# Design review: a minibinder against FixJ

The target is the response regulator FixJ from Posidoniimonas corsicana, possibly a single domain of it. The site is a largely nonpolar helical surface, bordered by charged residues and a loop.

Target sequence: MPEFSKREIALLDILVGGASSRVAAAKMGLALRTIELHRRKVMDKLGAATPVQLGFKYAAWKRRNQPGPRVIPGDGAGDGGAPKRL

Starting 89-residue minibinder: SFLAEGSGPAALRARRRLLRAIEREGRRARSDDEVVEAMVSIARAALAARGRSLSESALRRLAELYVKNAPPGLSPSEIIYAYIFSVLQ

All structures and binding changes described here are computed predictions, not laboratory measurements.

At the start, binder Tyr66, Ala70, Pro71, Leu74, Ile79 and Ala82 surround target Phe56, while binder Phe85 lies against target Val16, Tyr58, Ala59 and Lys62. Each design edits the binder of the best design so far and is compared with it.

## 1. Leucine 3 to glutamate, glutamine 89 to methionine

Both sit in terminal loops: Leu3 grazes target Gln66, and Gln89 rests on target Val16. In this model, the pair appears to improve binding, and both edits are carried forward.

The pose shifts. Glu3 lies against target Lys62 and hydrogen-bonds to target Gln66, Met89 touches target Asp13 and Val16, and binder Ser86 gains a hydrogen bond to the target's Val16 backbone. These added contacts may help, though neither edit can be credited alone.

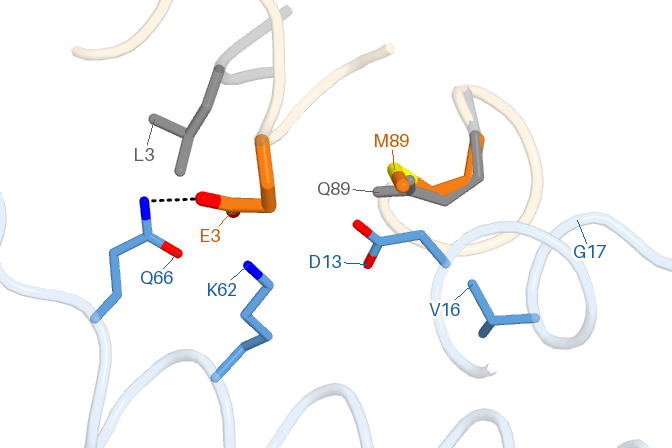
Leucine 3 to glutamate and glutamine 89 to methionine, with old side chains gray, new ones orange, and target Asp13, Val16, Lys62 and Gln66 blue. Each close-up shows one of several predicted models, with close polar atoms joined by dashes; some don't hold up in repeat predictions, and the text doesn't count them.

## 2. Glutamate 78 to tyrosine, alanine 82 to leucine

In helix 4, Glu78 brushes target Arg63 and Ala82 sits against target Phe56. With these edits, the binder ends up with far worse predicted binding, and both are dropped.

No reliable pose emerges. Leucine may crowd target Phe56, while tyrosine removes a negative charge beside the arginine.

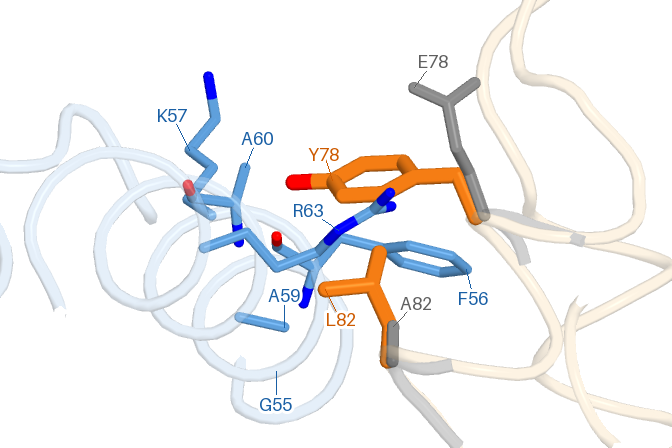
Glutamate 78 to tyrosine and alanine 82 to leucine, overlaid on the earlier pose near target Phe56 and Arg63.

## 3. Methionine 89 to asparagine

The terminal Met89 contacts target Asp13 and Val16. Applied to this binder, the edit is predicted to be neutral, so methionine stays.

Asn89 touches only target Val16, which suggests that methionine's longer reach adds little.

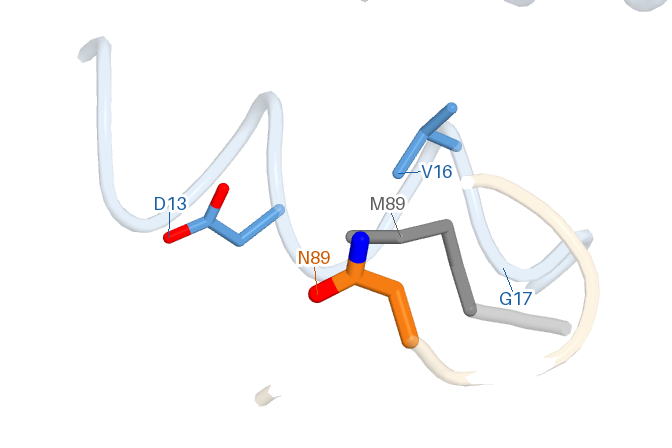
Methionine 89 to asparagine, beside target Asp13, Val16 and Gly17.

## 4. Leucine 12 to glutamate, tyrosine 66 to tryptophan

Leu12 in helix 1 has no lasting target contact, while Tyr66 in helix 3 covers target Gly55 and Phe56. This variant is expected to bind far less tightly than the best design so far and is set aside.

The binder cannot be placed with confidence. Tryptophan may fit this surface less well than tyrosine, or a charge at position 12 may disturb the binder's own packing.

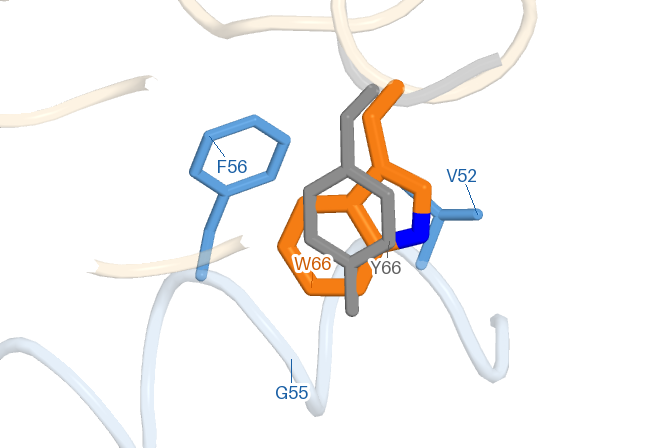
Tyrosine 66 to tryptophan, overlaid on the earlier pose near target Val52, Gly55 and Phe56.

## 5. Phenylalanine 85 to tryptophan, methionine 89 to leucine

Phe85 in helix 4 nestles among target Val16, Tyr58, Ala59 and Lys62, and Met89 meets target Asp13 and Val16. The computed effect is strongly unfavorable, and neither edit is kept.

The pose is uncertain. Since position 89 tolerates asparagine, the likelier cause is tryptophan overfilling the space at position 85, although leucine could contribute.

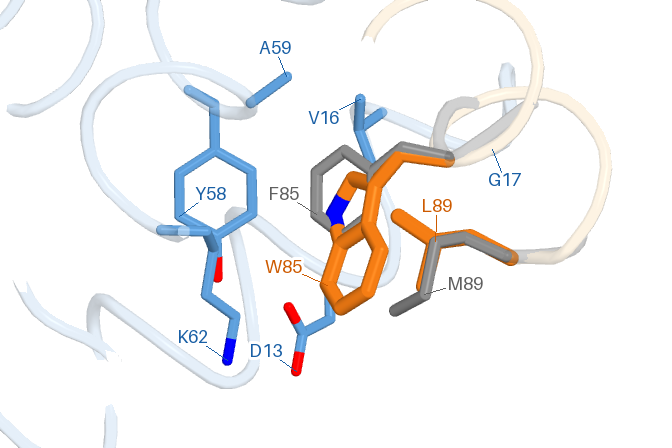
Phenylalanine 85 to tryptophan and methionine 89 to leucine, overlaid on the earlier pose near target Val16, Tyr58, Ala59 and Lys62.

## 6. Leucine 12 to phenylalanine, tyrosine 66 to isoleucine

Leu12 lacks a steady target partner, and Tyr66 lies over target Gly55 and Phe56. In this model, the edits appear to leave the binder much worse at binding, and they are discarded.

No dependable complex is predicted. Branched isoleucine probably cannot reproduce tyrosine's flat contact, but position 12 also changes, as in design 4, so the cause stays open.

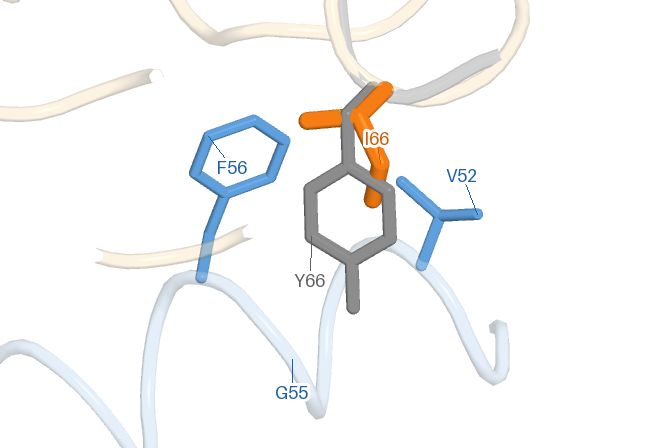
Tyrosine 66 to isoleucine, overlaid on the earlier pose near target Val52, Gly55 and Phe56.

## 7. Alanine 70 to valine, alanine 82 to glutamine

Ala70, in the loop after helix 3, and Ala82 both touch target Phe56. The binder ends up with far weaker modelled binding, so both alanines stay.

There is no trustworthy pose. Both edits add bulk, perhaps where the target's ring leaves room only for a methyl group.

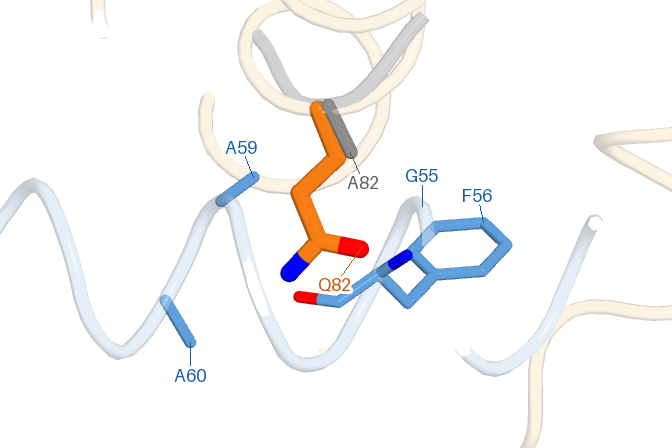
Alanine 82 to glutamine, overlaid on the earlier pose near target Gly55, Phe56 and Ala59.

## 8. Leucine 62 to lysine

Binder Leu62, in helix 3, makes no consistent target contact. The edit is predicted to benefit binding and is carried forward.

The new lysine just reaches target Val16 and Gly17. The pose shifts, and binder Ser86 trades its hydrogen bond to target Val16 for packing against it. The gain belongs to this edit, but may reflect the altered seating more than the lysine's faint contacts.

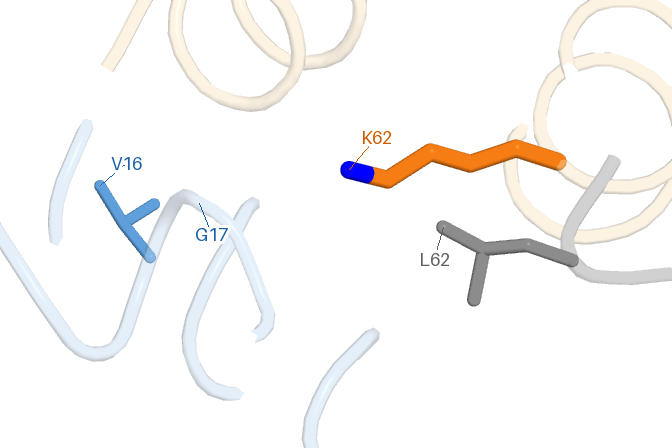
Leucine 62 to lysine, beside target Val16 and Gly17.

## 9. Glutamate 78 to valine, methionine 89 to tyrosine

Glu78 lightly contacts target Arg63, and Met89 rests on target Asp13 and Val16. This variant is expected to bind much less tightly and is not kept.

Its placement is unresolved. Valine removes the charge near the arginine and suits a helix poorly, while tyrosine may be too bulky at the terminus.

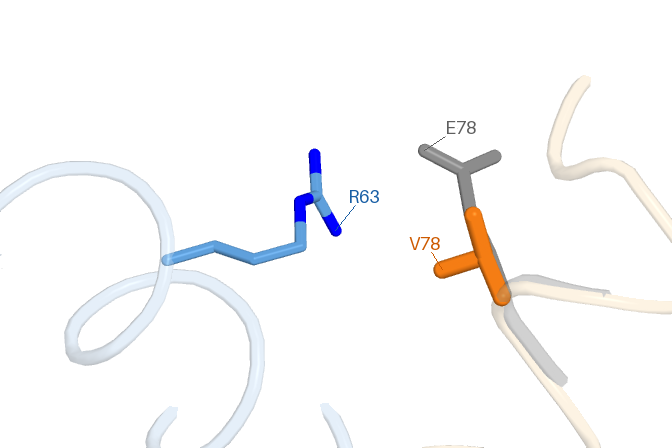
Glutamate 78 to valine, overlaid on the earlier pose near target Arg63.

## 10. Glutamate 3 to alanine, asparagine 69 to alanine

Glu3 lies against target Lys62, and Asn69 in helix 3 against target Val52. The computed effect is neutral, and the best design so far stands.

In a shifted pose, Ala3 loses its contact while Ala69 still meets target Val52. Neither polar side chain seems essential.

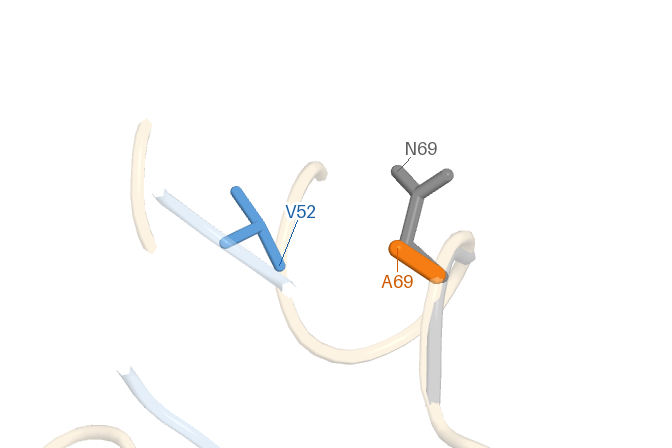
Asparagine 69 to alanine beside target Val52, with the old binder overlaid on the new pose.

## 11. Arginine 16 to phenylalanine, glutamate 78 to isoleucine

Arg16 in helix 1 has no stable target contact, and Glu78 skims target Arg63. In this model, the pair appears to weaken binding greatly, and it is dropped.

Binder Phe16 now meets target Val71, and Ile78 grazes target Arg63 and Pro73. The pose moves, however, and binder Phe85 loses target Val16. That loss and the missing acid may outweigh the new loop contact.

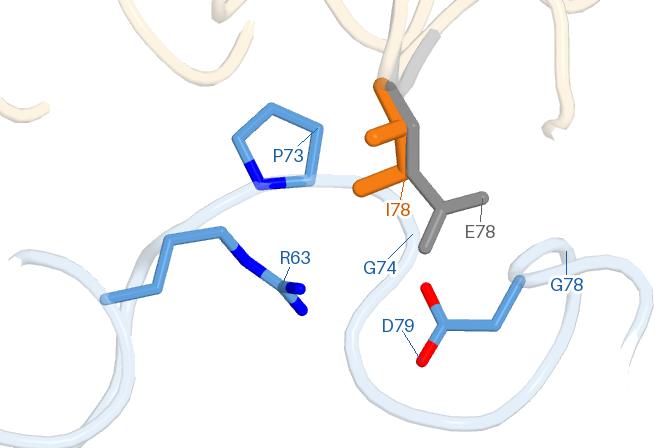
Glutamate 78 to isoleucine near target Arg63 and Pro73, with the old binder overlaid on the new pose.

## 12. Glutamate 78 to histidine, serine 86 to asparagine

Along helix 4, Glu78 just reaches target Arg63 and Ser86 touches target Val16. The binder ends up with much poorer predicted binding, so neither edit stays.

His78 contacts target Val71 and Ile72. Asn86 lies against target Val16 and Gly55, hydrogen-bonding to the latter's backbone. In the shifted pose, binder Glu3 loses target Lys62 and binder Tyr66 loses target Gly55, so the new contacts may come at the expense of a better overall fit.

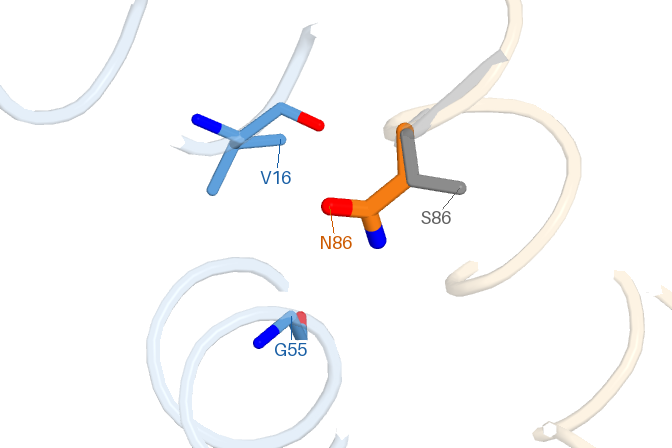
Serine 86 to asparagine near target Val16 and Gly55, with the old binder overlaid on the new pose.

## 13. Alanine 70 to valine, serine 86 to alanine

Ala70 borders target Phe56, and Ser86 borders target Val16. Together the edits are predicted to be highly detrimental and are discarded.

No convincing pose results. Valine 70 also appears in design 7, hinting at crowding of target Phe56, but losing the serine hydroxyl could matter too.

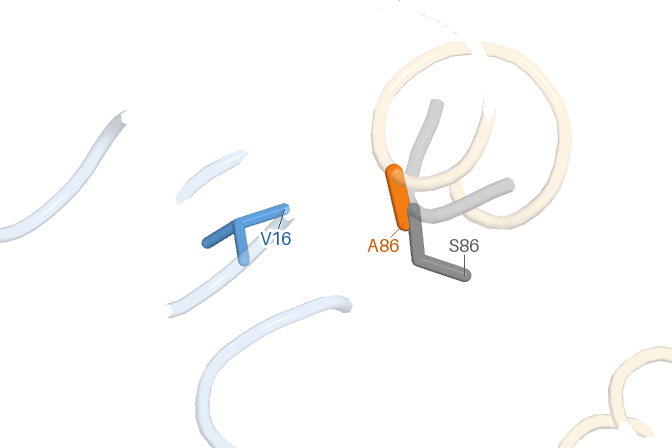
Serine 86 to alanine, beside target Val16.

## 14. Glutamate 23 to aspartate

Glu23 in helix 1 has no persistent target contact at this stage. The variant is expected to bind about as tightly as the best design so far, and glutamate stays.

The pose shifts, with Asp23 near the like-charged target Asp75. Any repulsion seems minor, perhaps because this target loop can move.

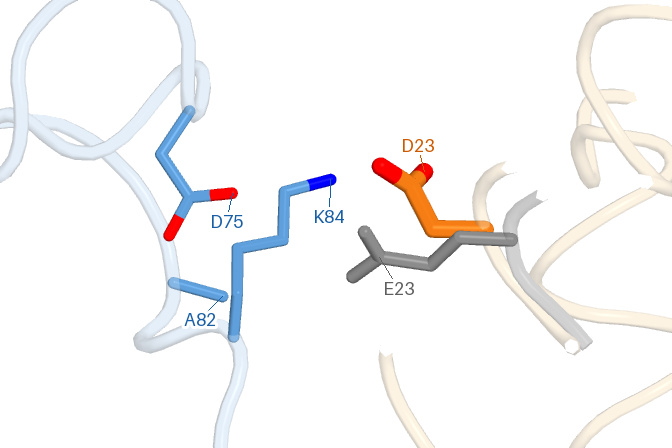
Glutamate 23 to aspartate, with target Asp75, Ala82 and Lys84.

## 15. Serine 1 to histidine, arginine 20 to serine

The terminal Ser1 brushes target Asp13, while Arg20 in helix 1 has no regular target partner. The computed effect is neutral, and the edits are not adopted.

Neither new residue holds a target contact, and binder Glu3 leaves target Lys62 as the pose shifts. These peripheral contacts appear dispensable.

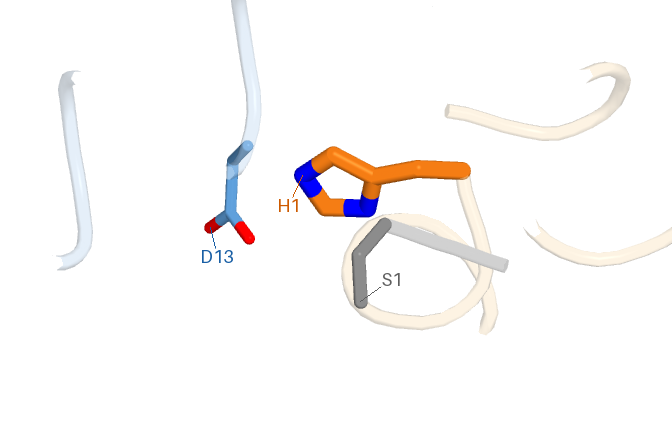
Serine 1 to histidine, with target Asp13.

## 16. Serine 57 to aspartate, methionine 89 to asparagine

Ser57 in helix 3 makes no lasting target contact, and Met89 touches target Asp13 and Val16. In this model, the pair appears to leave the binder better at binding, and both edits are carried forward.

Asp57 stays off the target, Asn89 keeps target Val16, and a shift in pose restores binder Ser86's hydrogen bond to that valine's backbone. Asparagine alone is neutral in design 3, so Asp57 or the combination may matter, though the binder has since gained Lys62. The contacts do not settle the cause.

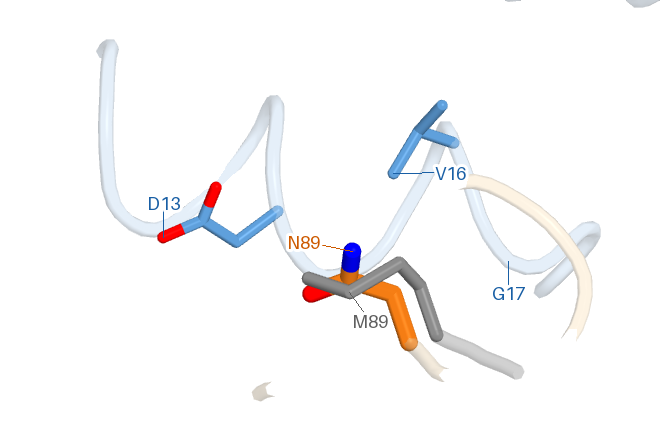
Methionine 89 to asparagine, beside target Asp13, Val16 and Gly17.

## 17. Leucine 12 to alanine, alanine 49 to glutamate

Neither Leu12 in helix 1 nor Ala49 in helix 2 steadily engages the target. Predicted binding ends up about as before, and the edits are left out.

The pose shifts, but both positions remain outside the interface, which probably explains the tolerance.

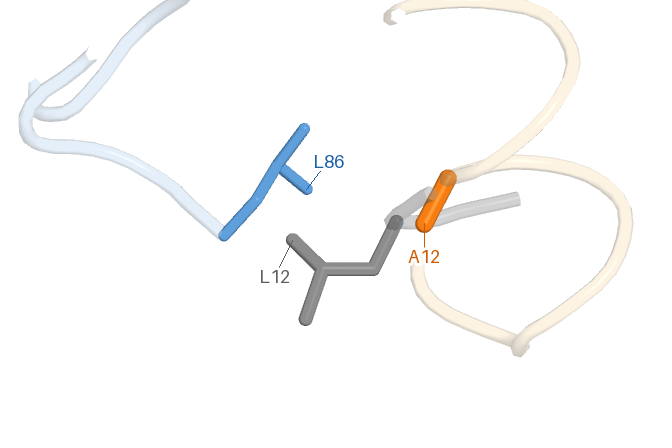
Leucine 12 to alanine, with target Leu86.

## 18. Phenylalanine 2 to leucine, alanine 70 to proline

Phe2, in the opening loop, has no consistent target contact, while Ala70 sits against target Phe56. The pair is predicted to harm binding severely and is dropped.

The binder has no reliable placement. Proline directly before binder Pro71 may distort the loop around target Phe56, though an effect of Leu2 cannot be excluded.

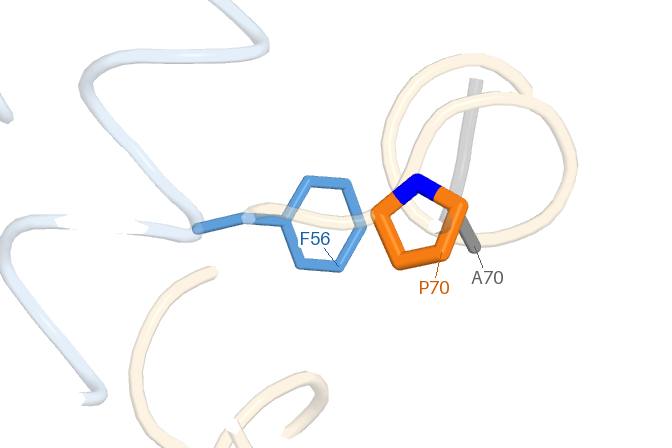
Alanine 70 to proline, overlaid on the earlier pose near target Phe56.

## 19. Alanine 4 to aspartate, glutamate 64 to arginine

Ala4 in the opening loop and Glu64 in helix 3 both lack steady target contacts. The variant is expected to bind about as tightly as the best design so far and is not kept.

Asp4 forms a salt bridge with target Lys62 but also approaches target Asp13, so attraction and repulsion may cancel. Arg64 gains no contact.

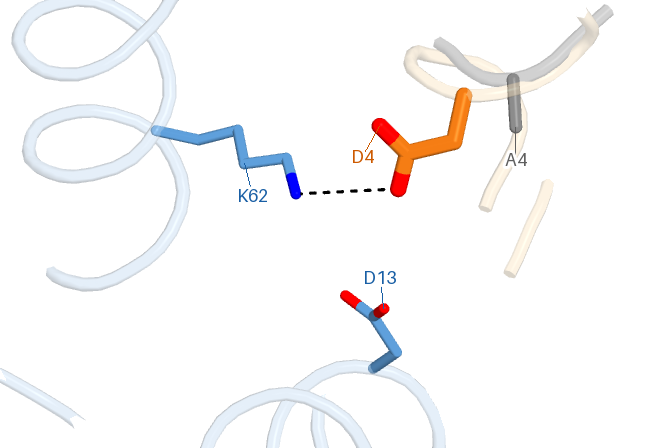
Alanine 4 to aspartate, near target Asp13 and Lys62.

## The final design

Design 16 is the best overall: SFEAEGSGPAALRARRRLLRAIEREGRRARSDDEVVEAMVSIARAALAARGRSLSEDALRRKAELYVKNAPPGLSPSEIIYAYIFSVLN

It carries leucine 3 to glutamate, serine 57 to aspartate, leucine 62 to lysine and glutamine 89 to asparagine. It is predicted to bind far better than the start, with a confidently modelled interface.

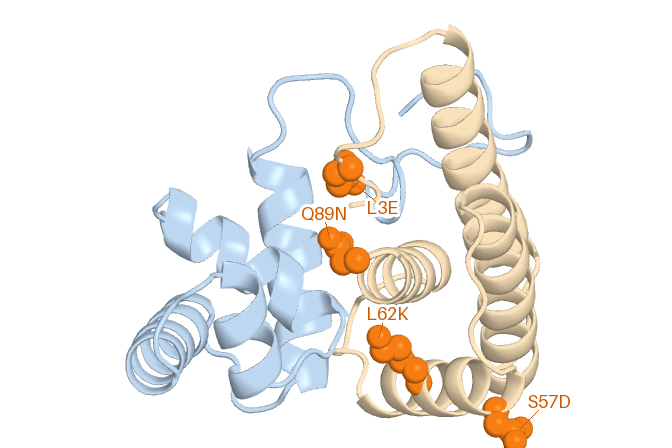
The final complex, with the target pale blue, the binder pale orange and side chains that differ from the start as orange spheres.

## What this target wants from a binder

The predictions favor a close, mostly nonpolar enclosure of target Phe56: tyrosine at binder position 66 and small alanines at 70 and 82, supported by Pro71, Leu74 and Ile79. They also favor binder Phe85 among target Val16, Tyr58, Ala59 and Lys62, and a small hydroxyl side chain at binder position 86 beside target Val16. An acid appears preferred at binder position 78, where the final design's glutamate forms a salt bridge with target Arg63.

The edits to avoid are added bulk at binder positions 70 and 82, replacement of the rings at 66 and 85, and loss of Glu78 or Ser86. Each warning is an inference from paired edits.

The predicted gains come from the periphery: lysine at binder position 62 on its own, and Glu3, Asp57 and Asn89 as parts of pairs. Overall, the predictions favor preserving the central packing while varying the residues around it.